Researcher: The target is a Ner winged helix-turn-helix DNA-binding domain-containing protein from Rhodobacterales, possibly a single domain of it: MLDQNRHKEIKRRLRECGTSITQIARDIGKDQSTVTIVSQGHRKSDPIQRAIAERLGTTAEALFPERYKEENG

The starting antibody Fv, numbered sequentially along its heavy (H:) and light (L:) chains, is: VH: EVQLVESGGGLVQPGGSLRLSCAASGYTFTDHFMNWVRQAPGKGLEWVGMIHPKSLITRYNQKFKDRFTISVDKSKNTLYLQMNSLRAEDTAVYYCARDEKLGKVLVILYWGQGTLVTVSS VL: DIQMTQSPSSLSASVGDRVTITCRASKTINNELAWYQQKPGKAPKLLIYSASRLQSGVPSRFSGSGSGTDFTLTISSLQPEDFATYYCQQYYLPFYTFGQGTKVEIK

Backbone model:
């Protein structure tokens, strides 16, 4: 599901941490567009979601709760 | 059981340097953010910074980022705090502390006993 | 930076009293707040996370409430072992900040 508000908040919080979606993409060897579409909700990717969450000091389950329903029960 | 043991504290003169160590055991060292938190005598807790030992993602309290460096040695399961250009106000007990996943959040759960650093002429 | 301001700085209360400590964040932190207890000469101990969730092993007389910027730690019936200093801490950003602490003294 698309979540434009969450995506904007992710970009803002990453900027406060001195990084960006572009820098994360570079760090993990992915195209910037691939990380962007995961952040926007067009695609699910556990590795990319964990990479974003780690830079924000949280978990992928907290940041993308709808994508981890099985762990949340 | 999770154990965190700080060492390397002691007396140092202003302008000096000191490296603190935190030996970690009882868990997979590379799975958790590790923190340094300090407490000056009679004062409150002050977060110094954190590092993830696998990704090496590091965050600092901006107050310290020019003088303090956090690092790890994964082969020794050890966290370090390098402190340079020390000042009297850096006198404190320094704790290492480990984040834990509780529910969906990461929060500091485990603490070492602390090591005392005294900066005095 | 997110500043955390605790109130009061200290208080004295009797065994059995209800004690309330407040913590205010300088900007919204949603519910990403923890409470710690520290006894003299010891490391802090986690009491509450996510503003209101009680950590395992913590007595049920401790409770937390609030969201956004205003948070409360309550001890419903103060016990002698609750003599300690209490700290709030935000983890909304990966630049943690603690409140200045609240010292609870038992009369």
């Amino acid at each position: 599901m698309l979540d434009q508000n969450r995506h904007k908040e992710i970009k803002r919080r990453l900027r406060e941490c001195g990084t960006s979606i572009t820098q994360i993409a570079r760090d993990i060897g992915k195209d910037q567009s691939t990380v962007t579409i995961v952040s926007q909700g067009h695609r699910k990717s556990d590795p990319i979601q964990r990479a974003i969450a780690e830079r924000l000091g949280t978990t992928a389950e907290a940041l993308f709760p709808e994508r981890y329903k099985e762990e949340n029960g | 059981e999770v154990q965190l043991v700080e060492s390397g504290g002691g007396l140092v003169q202003p302008g000096g340097s000191l490296r603190l160590s935190c030996a970690a055991s009882g868990y997979t060292f590379t799975d958790h953010f590790m923190n340094w938190v300090r407490q000056a005598p009679g004062k409150g807790l002050e977060w110094v910074g954190m590092i993830h030992p696998k990704s090496l993602i590091t965050r600092y309290n901006q107050k310290f980022k020019d003088r303090f460096t956090i690092s790890v040695d994964k082969s020794k399961n050890t966290l370090y705090l390098q402190m340079n250009s020390l000042r009297a106000e850096d006198t404190a007990v320094y704790y290492c502390a480990r984040d834990e996943k509780l529910g969906k959040v990461l929060v500091i759960l485990y603490w070492g006993q602390g090591t005392l650093v005294t900066v005095s002429s | 930076d997110i500043q955390m301001t605790q109130s009061p700085s200290s208080l004295s209360a009797s065994v059995g009293d209800r004690v309330t400590i407040t913590c205010r964040a300088s900007k919204t932190i949603n519910n990403e707040l923890a409470w710690y207890q520290q006894k003299p000469g010891k490391a802090p101990k986690l009491l509450i996370y996510s503003a209101s969730r009680l950590q395992s092993g913590v007595p049920s007389r401790f409770s937390g409430s609030g969201s956004g910027t205003d948070f409360t730690l309550t001890i419903s019936s103060l016990q002698p072992e609750d003599f300690a200093t209490y700290y709030c801490q935000q983890y909304y950003l990966p630049f943690y900040t603690f409140g200045q602490g609240t010292k609870v003294e038992i009369k």

Modeller: All structures and binding changes here are computed predictions, not measurements.

Researcher: L:K27 in CDR-L1 grazes target E16. Does L:K27→P weaken the interaction?

Modeller: No, predicted binding is essentially unaffected. Proline makes no lasting contact, so the lysine probably contributes little. The starting design remains our template.

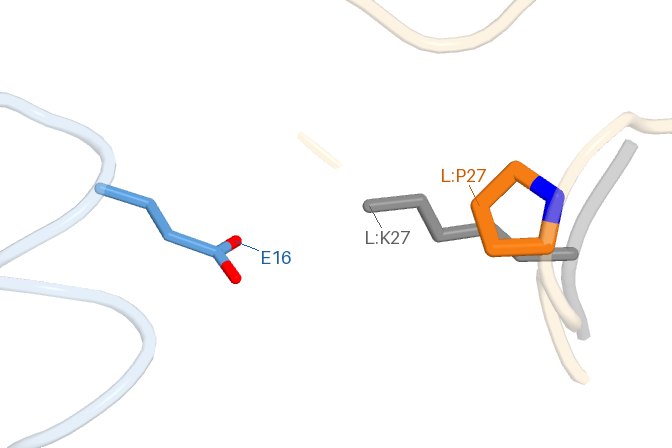
L:K27→P near target E16, with the old side chain gray, the new one orange and target residues blue. Each close-up shows one of several predicted models, with close polar atoms joined by dashes; the description keeps to bonds found in a majority of the models.

Researcher: H:S55 in CDR-H2 hydrogen-bonds to target E54. Is it true that H:S55→G would leave binding unaffected?

Modeller: No, predicted binding drops sharply, and no reliable pose emerges. Glycine removes the hydroxyl and may also loosen the loop.

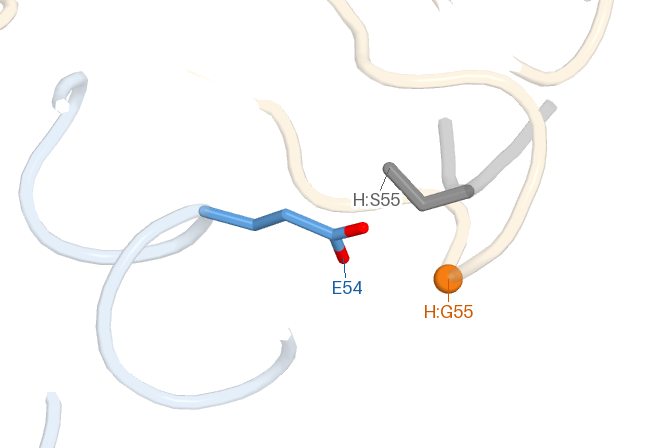
H:S55→G beside target E54.

Researcher: H:R59, also in CDR-H2, hydrogen-bonds to the backbone of target R55. Does the H:R59→E variant bind more tightly than the template?

Modeller: No, far less tightly in the prediction, with its placement uncertain. Glutamate cannot donate a hydrogen bond to a backbone carbonyl, which may explain the loss.

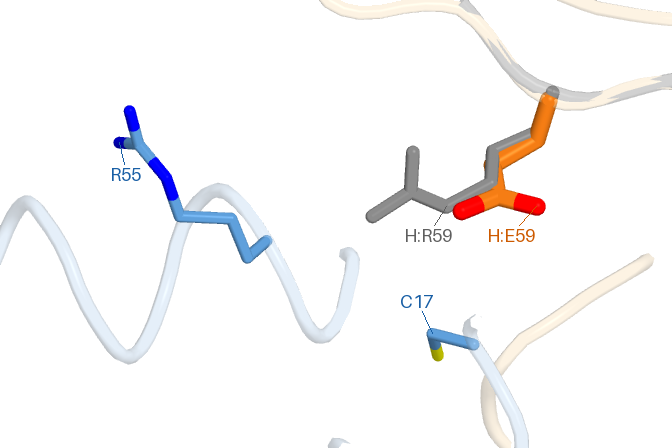
H:R59→E overlaid on the template's pose, with target C17 and R55.

Researcher: L:P94 in CDR-L3 rests against target C17 and L56. Is binding preserved, improved or reduced following L:P94→N?

Modeller: Greatly reduced, the model predicts, and it cannot place the antibody confidently. Proline probably both shapes the loop and suits this nonpolar patch.

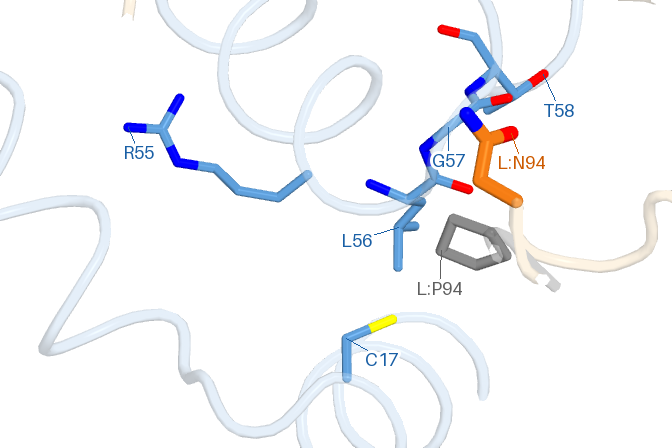
L:P94→N overlaid on the template's pose, near target C17 and L56.

Researcher: H:K104 in CDR-H3 hydrogen-bonds through its backbone to target T59 and lies against E61 and A62. Does H:K104→R weaken the interaction?

Modeller: No, the predicted interaction tightens. Arginine keeps those contacts, adds hydrogen bonds to the backbones of target E61, P65 and Y68, and packs against P65. L:Y92 also gains packing on target R13. The branched guanidinium group can probably reach several carbonyls at once. This design becomes the template.

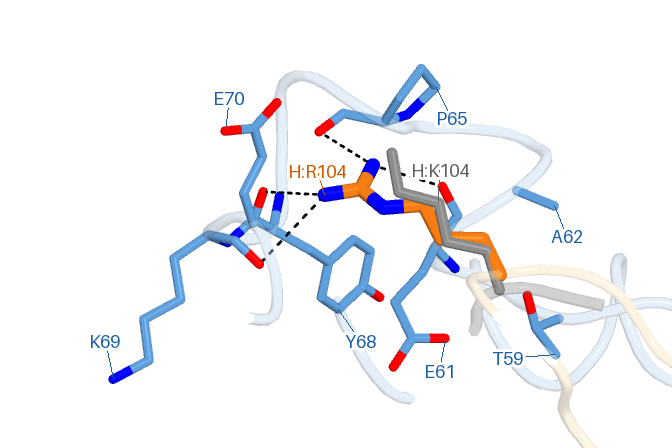
H:K104→R among target T59, E61, A62, P65 and Y68.

Researcher: With H:R104 making that network, is it true that H:R104→Q would leave binding unaffected?

Modeller: No, computed binding falls steeply. Glutamine retains the T59 bond and the packing on target E61 and A62, but none of arginine's additions. It is probably too short, and it lacks the charge. Arginine stays.

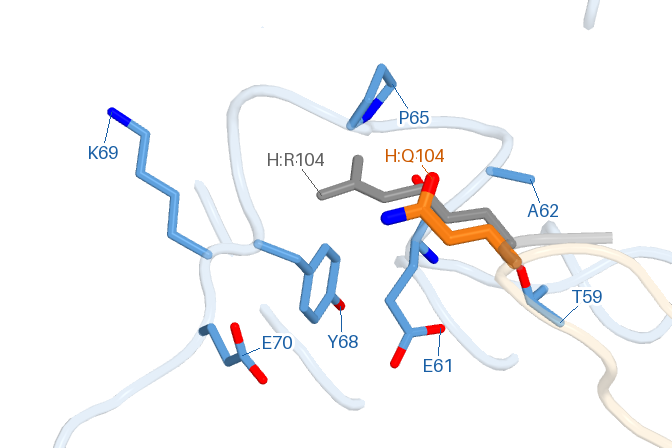
H:R104→Q among target T59, E61, A62, P65 and Y68.

Researcher: L:Y92 hydrogen-bonds to target E9 and R12, and meets R13 through packing and a backbone bond. L:P94 covers target C17 and L56. Does the variant with L:Y92→I and L:P94→V bind more tightly than the template?

Modeller: No, it is predicted to bind far less tightly, without a dependable pose. The tyrosine hydroxyl and proline ring disappear together, so either could be responsible.

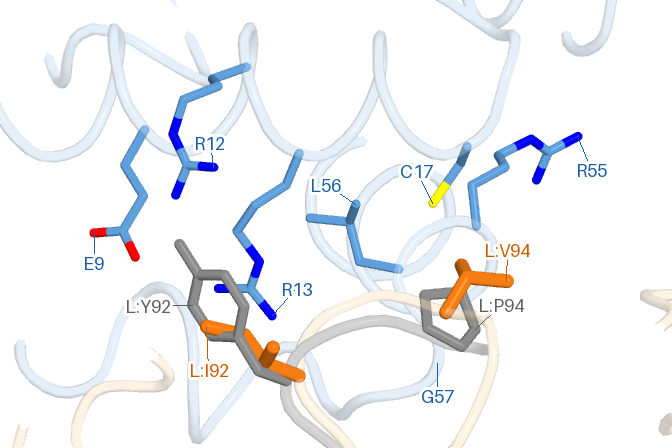
L:Y92→I and L:P94→V overlaid on the template's pose, near target E9, R12, R13, C17 and L56.

Researcher: L:N30 in CDR-L1 only brushes target E9. Is binding preserved, improved or reduced following L:N30→I together with L:P94→Y, again at the C17 and L56 patch?

Modeller: Heavily reduced in the model, with no trustworthy pose. Losing proline is a plausible cause, but the effect of L:N30→I cannot be separated out.

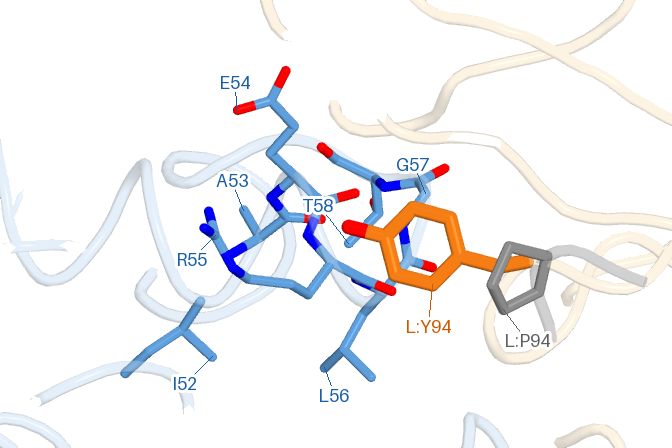
L:P94→Y overlaid on the template's pose, near target residues I52 to T58.

Researcher: H:I57 in CDR-H2 sits against target E54 and R55. Does H:I57→F weaken the interaction?

Modeller: Yes, it weakens the predicted interaction. Phenylalanine touches the same residues, but H:R59 loses its bond to the target R55 backbone. The larger ring may disturb that neighbour.

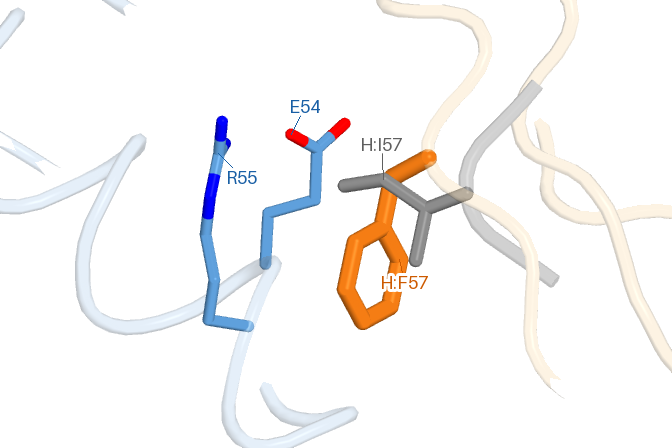
H:I57→F against target E54 and R55.

Researcher: H:K101 in CDR-H3 contacts target T59 and forms salt bridges with E61 and E71. Is it true that H:K101→E would leave binding unaffected?

Modeller: No, expected binding drops greatly, and the pose becomes uncertain. Reversing the charge probably turns attraction to those glutamates into repulsion.

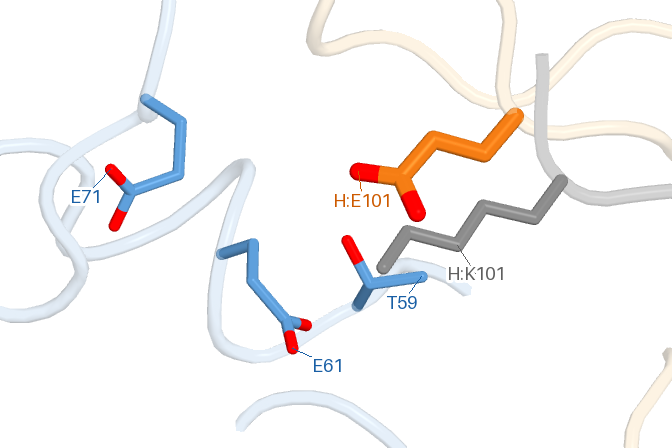
H:K101→E near target T59, E61 and E71.

Researcher: Returning to H:S55 and its hydrogen bond to target E54, does the H:S55→H variant bind more tightly than the template?

Modeller: No, much less tightly by prediction. Histidine still bonds to E54 and also presses against it, but H:F33 loses its E54 packing and L:K27 loses a salt bridge to target E16. Alongside the glycine result, this suggests the position needs both a donor and a small size.

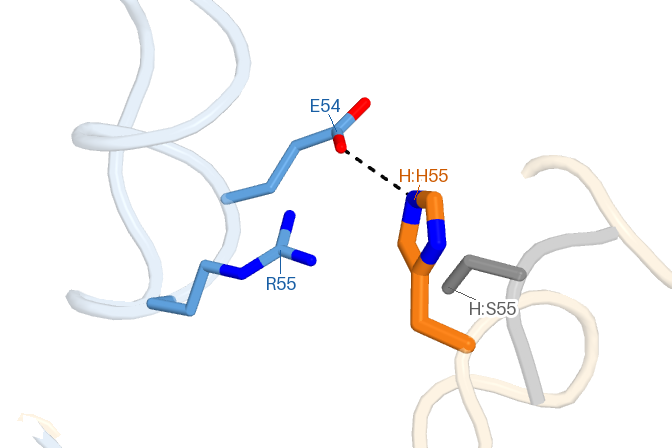
H:S55→H near target E54 and R55.

Researcher: H:L106 in CDR-H3 lies across target T58 and T59. Is binding preserved, improved or reduced following H:L106→H?

Modeller: Predicted binding is strongly reduced, with no settled pose. A flat, polar ring probably fits these threonines less well than leucine's aliphatic branch.

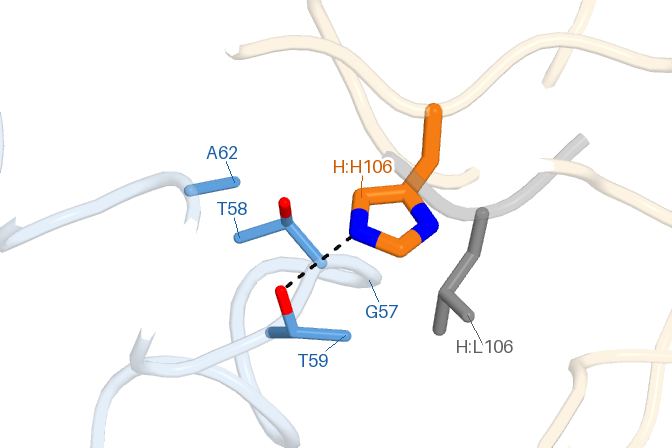
H:L106→H near target T58 and T59.

Researcher: Does combining H:S55→R, at the bond to target E54, with L:P94→L, at target C17 and L56, weaken the interaction?

Modeller: Yes, severely in the prediction, and no convincing pose remains. Both positions have fared poorly with single substitutions, so either could account for it.

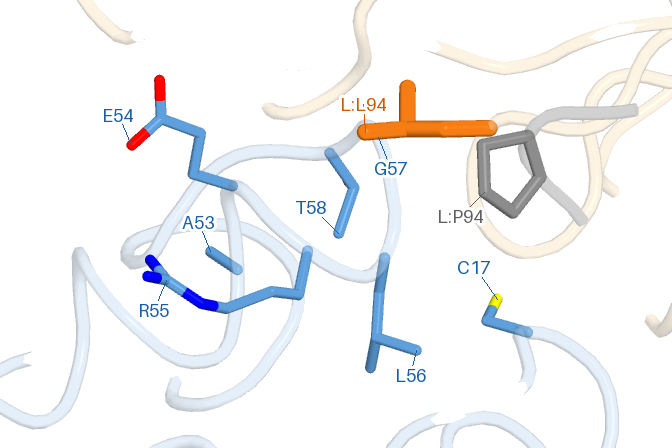
L:P94→L overlaid on the template's pose, near target C17 and L56.

Researcher: H:H52 in CDR-H2 makes only slight contact with target E54 in this template. Is it true that H:H52→K would leave binding unaffected?

Modeller: No, predicted binding rises. Lysine packs against E54 and forms a salt bridge with it, which apparently outweighs L:Y92 losing its bond to target R12. The template now carries H:K52 and H:R104.

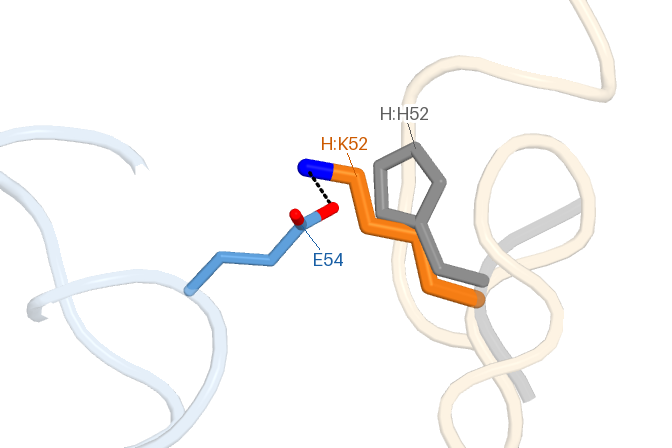
H:H52→K beside target E54.

Researcher: H:R104 bonds to target T59, E61, P65 and Y68, while H:L106 covers T58 and T59. Does the variant with H:R104→K and H:L106→V bind more tightly than the template?

Modeller: No, far less tightly in the model. Lysine touches only target E70, and valine only T58. Lysine's earlier showing suggests it explains part of the loss, but it held T59 then, so the shorter valine may also matter.

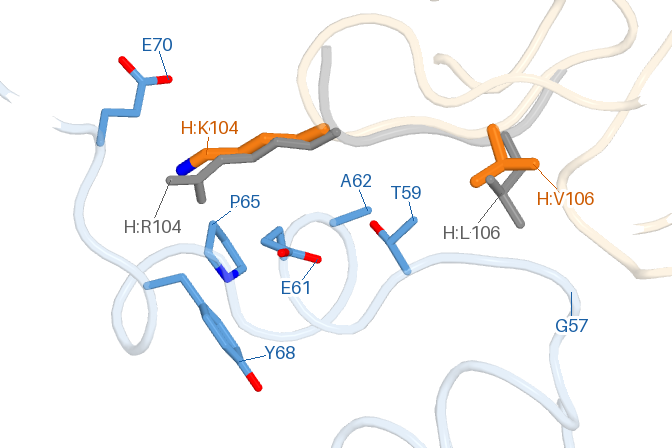
H:R104→K and H:L106→V near target T59, E61, P65, Y68 and E70.

Researcher: H:F33 in CDR-H1 now rests on target G57. Is binding preserved, improved or reduced following H:F33→K?

Modeller: Markedly reduced, by prediction. Lysine hardly reaches G57, and H:I57 loses its packing on target R55. The aromatic ring probably supplies a broad surface that a flexible chain cannot.

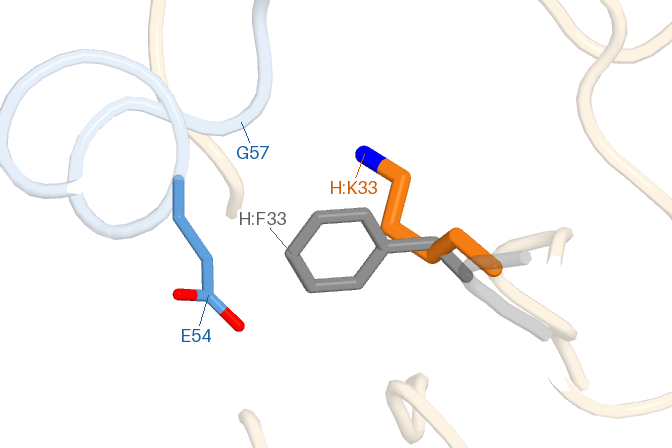
H:F33→K near target E54 and G57.

Researcher: L:L93 in CDR-L3 leans on target R13. Does L:L93→D weaken the interaction?

Modeller: Yes, the modelled interaction weakens greatly. Aspartate gains a salt bridge to target R12, but gives up the R13 packing and sits near negatively charged E16. Elsewhere, H:R59 gains contact with target C17 and H:R104 loses its P65 packing. Repulsion and lost packing probably outweigh the bridge.

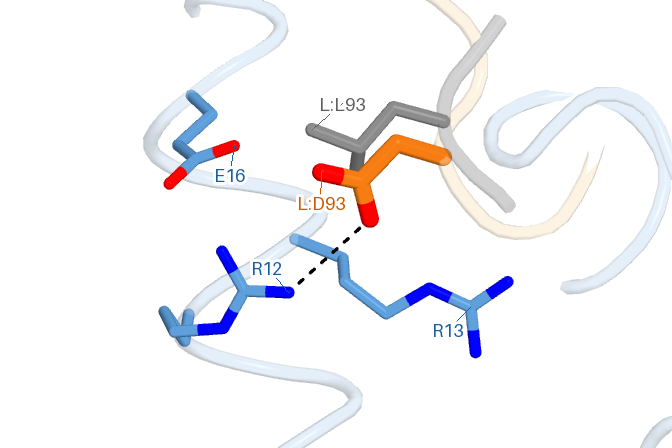
L:L93→D among target R12, R13 and E16.

Researcher: Neither H:D99 in CDR-H3 nor L:N31 in CDR-L1 has a steady target contact. Is it true that H:D99→N with L:N31→S would leave binding unaffected?

Modeller: No, predicted binding rises, and both substitutions enter the template. Neither new residue holds a target contact, so contacts do not explain the gain. Removing a negative charge might help against this acidic surface, but neither substitution is tested alone.

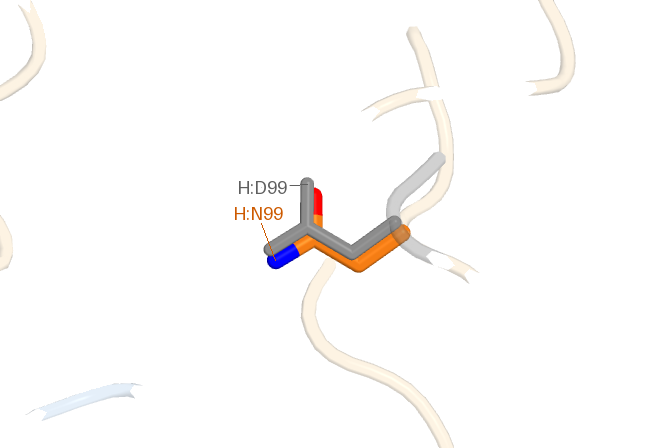
H:D99→N, with no target residue close enough to be drawn.

Researcher: Which design is best overall?

Modeller: The one combining H:H52→K, H:D99→N, H:K104→R and L:N31→S. It has a confident modelled interface and is predicted to bind far better than the start: VH: EVQLVESGGGLVQPGGSLRLSCAASGYTFTDHFMNWVRQAPGKGLEWVGMIKPKSLITRYNQKFKDRFTISVDKSKNTLYLQMNSLRAEDTAVYYCARNEKLGRVLVILYWGQGTLVTVSS VL: DIQMTQSPSSLSASVGDRVTITCRASKTINSELAWYQQKPGKAPKLLIYSASRLQSGVPSRFSGSGSGTDFTLTISSLQPEDFATYYCQQYYLPFYTFGQGTKVEIK

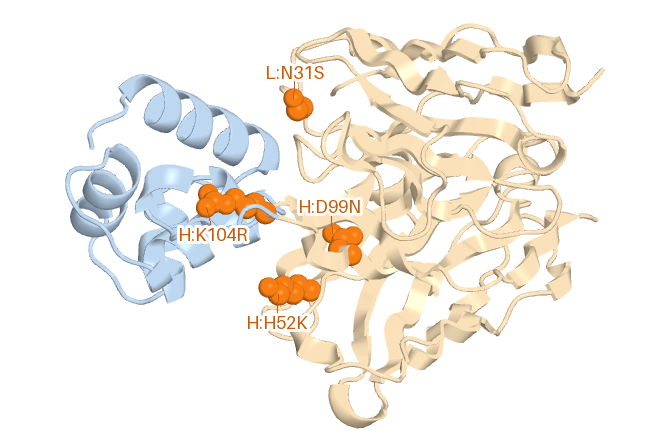
The final complex, with the target pale blue, the binder pale orange and side chains changed from the start as orange spheres.

Researcher: What does this target want from a binder?

Modeller: Around target E54 and R55, the predictions favor lysine at H:52 for a salt bridge, a small hydroxyl at H:55, aromatic packing at H:33, isoleucine at H:57 and an arginine donor at H:59.

Along target T58 to Y68, they favor leucine at H:106, a positive charge at H:101, and arginine at H:104 to reach the backbone.

At target R13, C17 and L56, they favor leucine at L:93 and proline at L:94. L:Y92 and L:F95 also contact this side, though neither is tested alone.

They disfavor acidic residues at H:59, H:101 and L:93, extra bulk at H:55 and H:57, and replacing L:P94. A new hydrogen bond or salt bridge appears worthwhile only when the surrounding fit largely survives.